Interface edits in a minibinder designed against an Actinomycetes NUDIX hydrolase

The target was a NUDIX hydrolase from Actinomycetes, or possibly one domain of it. Its site consisted mostly of strands and loops, mixing glycines with hydrophobic and charged side chains.

Target sequence: MEGQQWSHGTVGAQIIILTPAGEVLLQLRDNNPLIAFPGTWCIPGGHLEPGEEPRDCVIRELQEEMQLLVAPSDVKHLFSRQRTYGFEHTFWIRRDVDVGQIRLTEGQAVELHSRPSLWGLTLGYEDHEVLREFFRDLDTGGLP

Starting binder, 82 residues: MRISDEVVEEIVNGPGKNLSDVAEEFLEAVGIESPEKREKVKNRFLFFSKYHSSSSRERGIERRRERLAPFLRRLAEELEEE

All structures and outcomes came from comparing predicted complexes, and none was measured. Each candidate added script-chosen edits to the parent sequence, the best binder up to that point, and its edits were carried forward only where stated.

Candidate 1 carried N43D+F47Y in binder helix 3. N43 had hydrogen-bonded to the backbone of target T84, while F47 had rested against target T10, V11, H47, Y85 and G86. The modelled interface deteriorated sharply, and no reliable pose emerged. A new charge beside the target backbone or a hydroxyl on the closely surrounded ring may have been responsible.

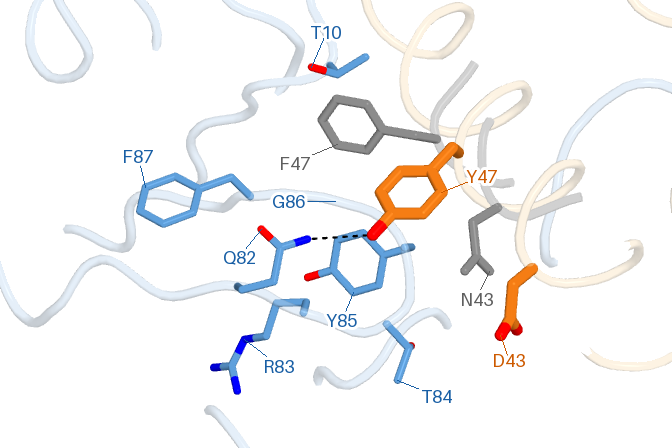
N43D+F47Y, with old side chains in gray, new ones in orange and target residues, including T10, T84 and Y85, in blue. These views use one predicted model apiece and draw its polar contacts as dashes; only those that persist from model to model count as bonds in the text.

Candidate 2 combined K50F+Y51H+H52N. K50 had formed salt bridges with target E88 and D127, Y51 had hydrogen-bonded to target E88, and H52 had made only glancing contact. It was predicted to bind far worse and could not be placed with confidence. Removing the positive charge from this acidic patch was a plausible cause, though not an isolated one.

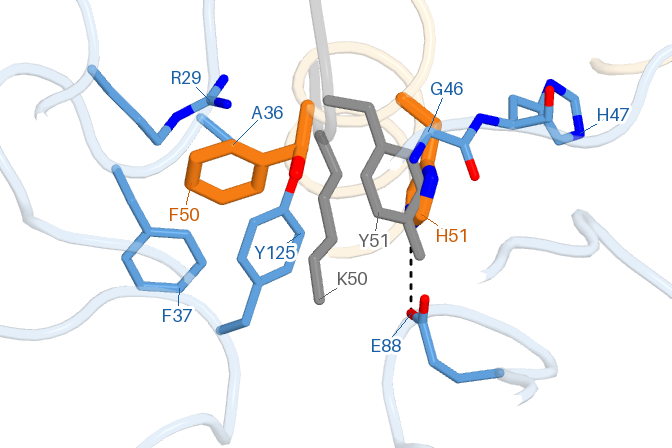
K50F+Y51H with target H47, E88 and Y125.

In candidate 3, H52Y+S53R+F71L, the original H52 had grazed target R29 and E106, S53 had hydrogen-bonded to target E106 and G107, and F71 had lacked a steady partner. Computed binding went down steeply, leaving the pose uncertain. Larger residues may have crowded the binder loop, or the edit at 71 may have disturbed the fold.

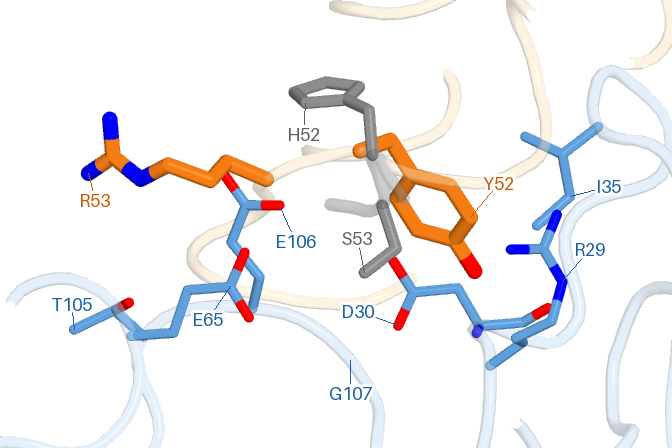
H52Y+S53R laid onto the parent pose, with target R29, E106 and G107.

Candidate 4, V41Q+F71Y, altered positions in helices 3 and 4 that had made no consistent target contact. It underperformed by a wide margin in silico and yielded no dependable complex. The contacts did not explain this, although added polarity could have weakened the binder's own packing.

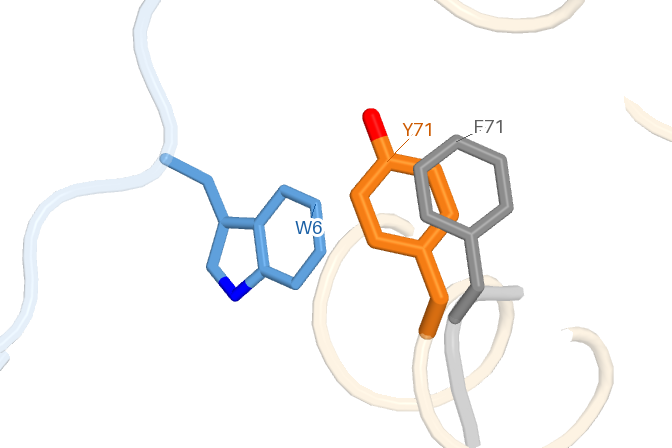
F71Y laid onto the parent pose, with target W6.

Candidate 5 introduced L19V+E78D. L19, in helix 2, had shared a backbone hydrogen bond with target P33 and lain against target L34, I35 and A36, while E78 had touched target W6. It was expected to be a much weaker binder, and its placement was unresolved. Both edits shortened side chains, perhaps taking them out of reach of their partners.

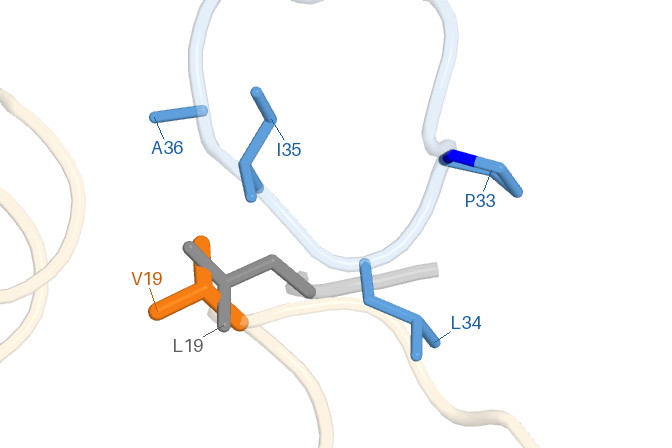
L19V with target P33, L34, I35 and A36.

Candidate 6, L19E+F71A, replaced the same leucine on the target's P33–A36 loop, along with F71, which had no stable target contact. The modelled interface deteriorated severely, with no trustworthy pose. A carboxylate probably suited that hydrophobic loop poorly, but alanine may also have left a cavity within the binder.

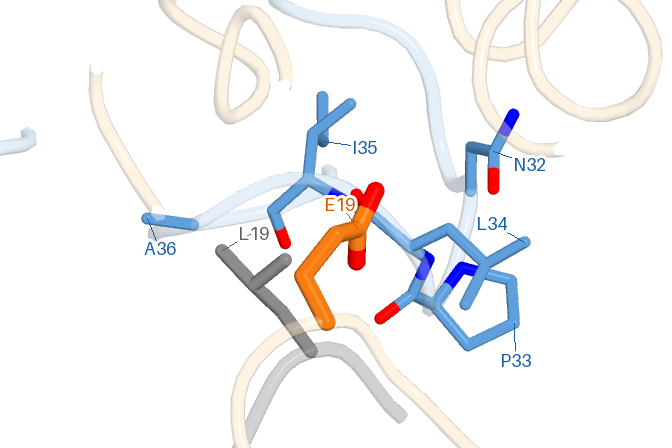
L19E laid onto the parent pose, with target N32 to A36.

Candidate 7 placed I61Q+R64Q in helix 4, where I61 had brushed target N32 and L34, and R64 had leaned on target L34 and I35. It was predicted to bind far better and became the parent sequence. Q61 met target P33, while Q64 kept the earlier packing and added a hydrogen bond to the backbone of target L34. Binder R65 also reached target L34. Glutamine plausibly suited a loop offering nonpolar side chains alongside accessible backbone, although neither edit was tested alone.

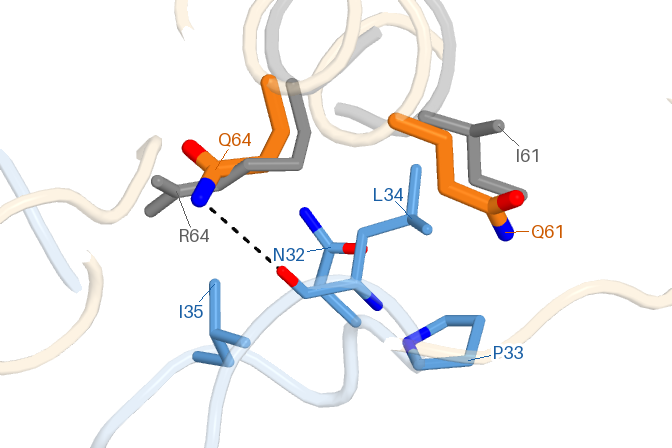
I61Q+R64Q with target N32, P33, L34 and I35.

Candidate 8 carried L19Q+H52Y. L19 had covered target L34, I35 and A36, and H52 had lightly touched target I35, H47 and E106. Computed binding went down. Q19 retained the backbone bond but lost target A36, Y52 settled against target I35, and binder L68 left target L34. Thinner hydrophobic coverage of the loop may have outweighed the tyrosine's contact.

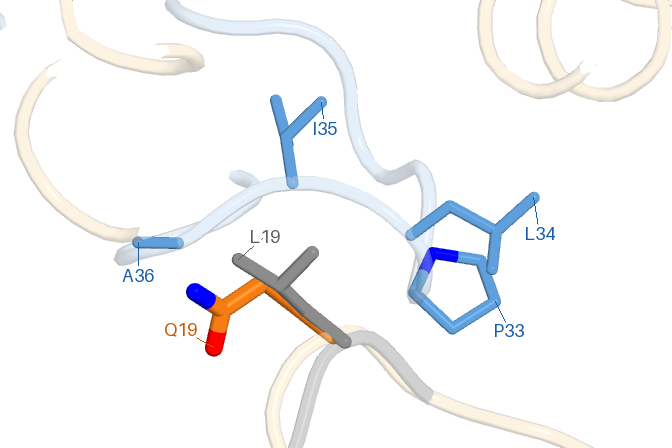
L19Q with target P33 to A36.

Candidate 9 combined K17Y+Y51F+R65M. K17 had skimmed target P33 and L34, and R65 had contacted target L34. Y51 had lain over target G12, G45, G46 and H47 while bonding to target E88. The candidate greatly underperformed in silico. F51 lost both G12 and the E88 bond, Y17 stayed marginal, and helix 4 shed contacts with the target loop, including that at position 65. The missing hydroxyl and the loosened helix were both credible causes.

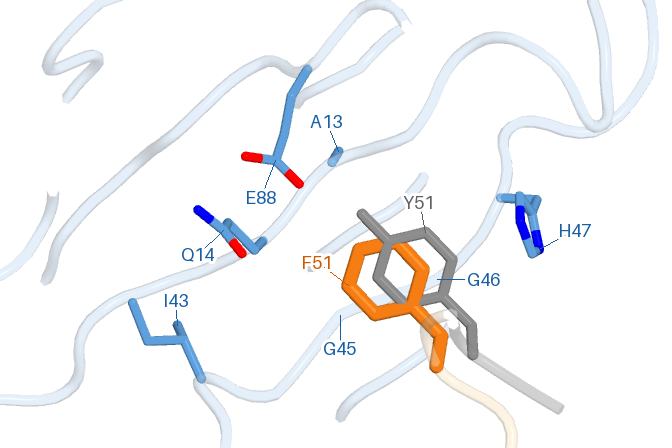
Y51F with target G45, G46, H47 and E88.

Candidate 10, F47A+K50R, changed the ring spanning target G9–V11, H47, Y85 and G86, and the lysine bonded to target Y85 and E88. It was expected to be a weaker binder. A47 kept its backbone bond to target H47 but packed only against target Y85. R50 paired with target E88 and D127, yet came near the positive target R29. Lost packing, charge repulsion or both could account for the decline.

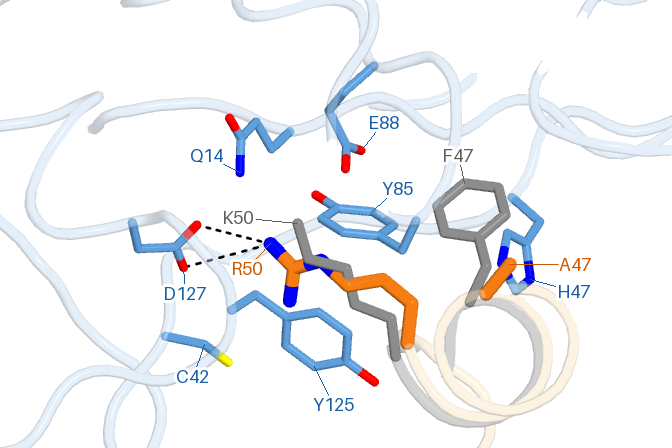
F47A+K50R with target H47, Y85, E88 and D127.

Candidate 11 introduced S49F+K50Y+Q61S. S49 had hydrogen-bonded to target R29, A36 and Y125, K50 had paired with target E88, and Q61 had touched target P33. Computed binding fell drastically, and no convincing pose was found. The aromatic rings may have been too bulky here, and they also removed a bonding hydroxyl at 49 and the charge at 50.

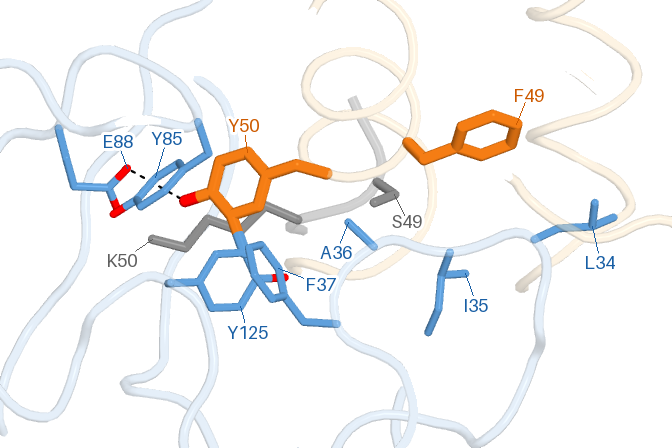
S49F+K50Y with target A36, E88 and Y125.

Candidate 12 carried S49T+S53Q. Besides its hydrogen bonds, S49 had contacted target I35, whereas S53 now only grazed target D30, E106 and G107. The modelled interface improved, making this the parent sequence. T49 preserved the serine's contacts except the bond to target Y125. Q53 hydrogen-bonded to the backbone of target D30 and lay against target I35 and E106. Its longer reach may have helped, though threonine's share could not be separated.

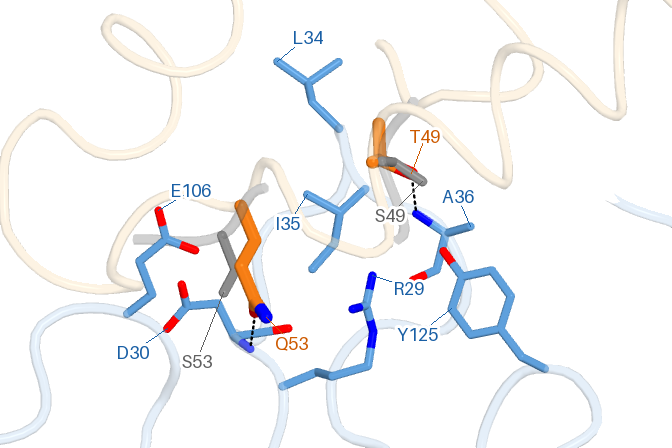
S49T+S53Q with target D30, I35, A36 and E106.

In candidate 13, N43P+K50N, the asparagine at 43 had bonded to the backbone of target T84, and the lysine had engaged target Q14, Y85, E88 and D127, among others. It was predicted to bind much worse and had no reliable placement. Proline could have distorted helix 3, while a short, neutral residue at 50 could not maintain the salt bridges.

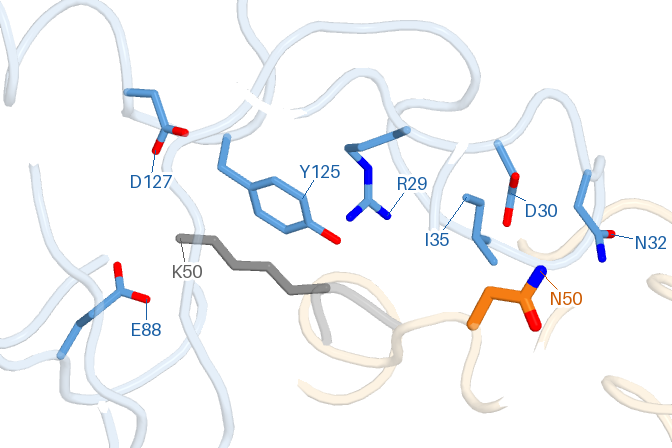
K50N laid onto the parent pose, with target E88, Y125 and D127.

Candidate 14, F47E+F48S, replaced adjacent rings. F47 had nestled among target T10, V11, H47, Y85 and G86, while F48 had only brushed target G9 and H47. It underperformed heavily in silico, without a credible pose. Polar replacements probably sacrificed packing, and glutamate may also have been repelled by nearby target E88.

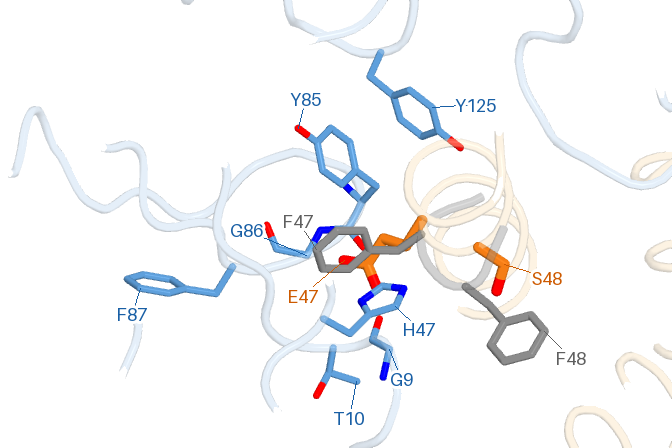
F47E+F48S laid onto the parent pose, with target T10, H47 and Y85.

Candidate 15 combined S20D+L46V+S56A. S20 had no steady target partner, L46 had touched target A36 and bonded through its backbone to target Y125, and S56 had skimmed target D30 and N31. The modelled interface deteriorated. V46 nevertheless added packing against target Y85 and Y125, and A56 gained a backbone bond to target D30, while binder K50 lost its bond to target Q14. These mixed changes gave no clear explanation.

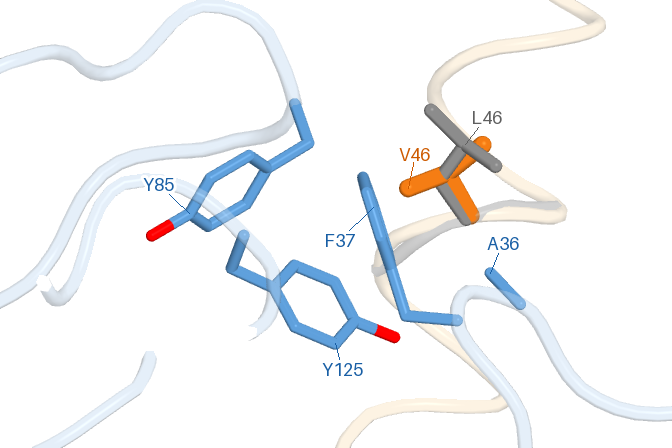
L46V with target A36, F37, Y85 and Y125.

Candidate 16 introduced L19Y+F48M, changing the leucine on the target's P33–A36 loop and the ring marginally touching target G9 and H47. It was predicted to bind worse. Both new residues kept the old partners, but binder L46 lost target A36 and binder K50 lost bonds to target Q14 and R29. Other contacts were gained, so an unfavorable shift in seating was only a tentative explanation.

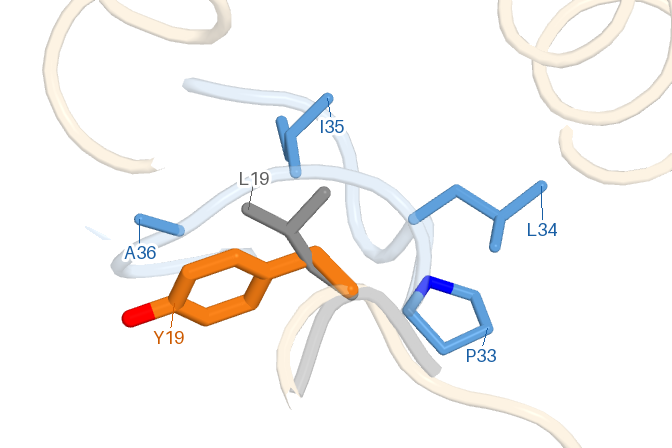
L19Y with target P33 to A36.

Candidate 17 carried Q61L+R67Y in helix 4. Q61 had rested on target P33, and R67 had formed a salt bridge with target E106. Computed binding was essentially unchanged, and the parent sequence was retained. L61 contacted target P33 and L34, whereas Y67 found no lasting partner. Extra hydrophobic contact may have offset the lost charge pairing.

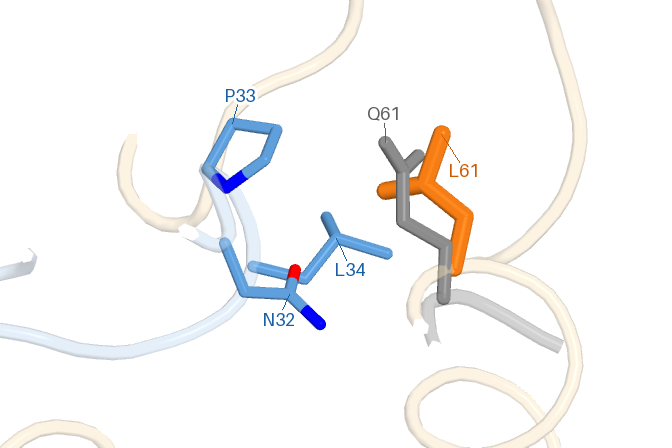
Q61L with target N32, P33 and L34.

Candidate 18 combined S20D+L46V+S55G. S20 had lacked steady target contact, L46 had met target A36 and Y125, and the backbone of S55 had bonded to target D30. It outperformed the parent sequence in silico and replaced it. V46 fitted against target A36, F37, Y85 and Y125, G55 made only faint contact, and D20 remained unengaged. Since candidate 15 shared S20D+L46V, the difference lay in taking S55G instead of S56A, perhaps because glycine eased the loop's conformation or because S56 was kept.

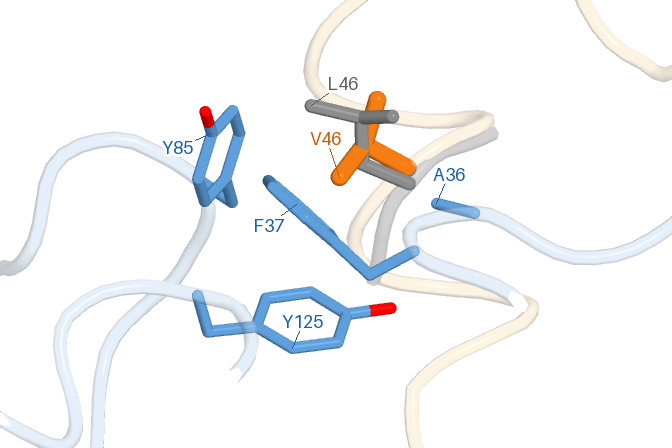
L46V with target A36, F37, Y85 and Y125.

Candidate 19, K40R+S56A, changed a helix 3 residue and a loop residue, neither in steady contact with the target. It was expected to be a far weaker binder, and its pose was undetermined. The contacts offered no reason. Together with candidate 15, the result suggested that S56 supported the binder loop, although an effect of K40R could not be excluded.

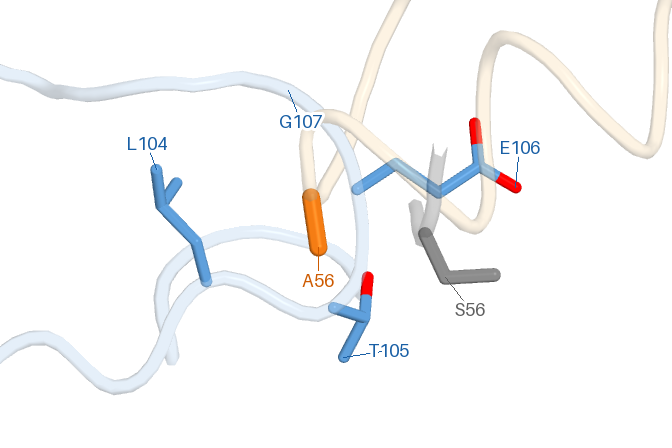
S56A laid onto the parent pose, with target L104 to G107.

The best design was candidate 18, which carried S20D+L46V+S49T+S53Q+S55G+I61Q+R64Q and was predicted to bind far better than the starting binder.

Final sequence: MRISDEVVEEIVNGPGKNLDDVAEEFLEAVGIESPEKREKVKNRFVFFTKYHQSGSRERGQERQRERLAPFLRRLAEELEEE

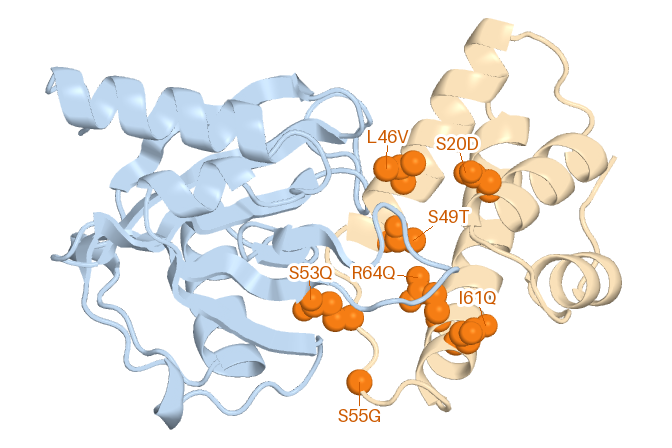
The final complex, with the target in pale blue, the binder in pale orange and side chains differing from the start as orange spheres.

The predictions favored an interface centered on binder helix 3 and the following loop. They preferred phenylalanine at 47 against target T10, V11, H47 and Y85, lysine at 50 to pair with target E88, and tyrosine at 51 to cover target G45 and G46 while bonding to that same glutamate. Around these sat an aliphatic residue at 46, a small hydroxyl-bearing residue at 49 and asparagine at 43. Along the target's D30–A36 loop, the favored binder offered leucine at 19 and glutamines at 53 and 64 that reached the backbone, while position 61 accommodated glutamine or leucine. The preferred binder loop had glycine at 55 and serine at 56.

Because edits always came in groups, these preferences remained inferences. The predictions disfavored candidates that removed the charge at binder position 50, replaced L19, N43, F47 or Y51, or put a ring at 49. They also disfavored those that altered binder S56 or F71, even though those residues had little or no contact with the target.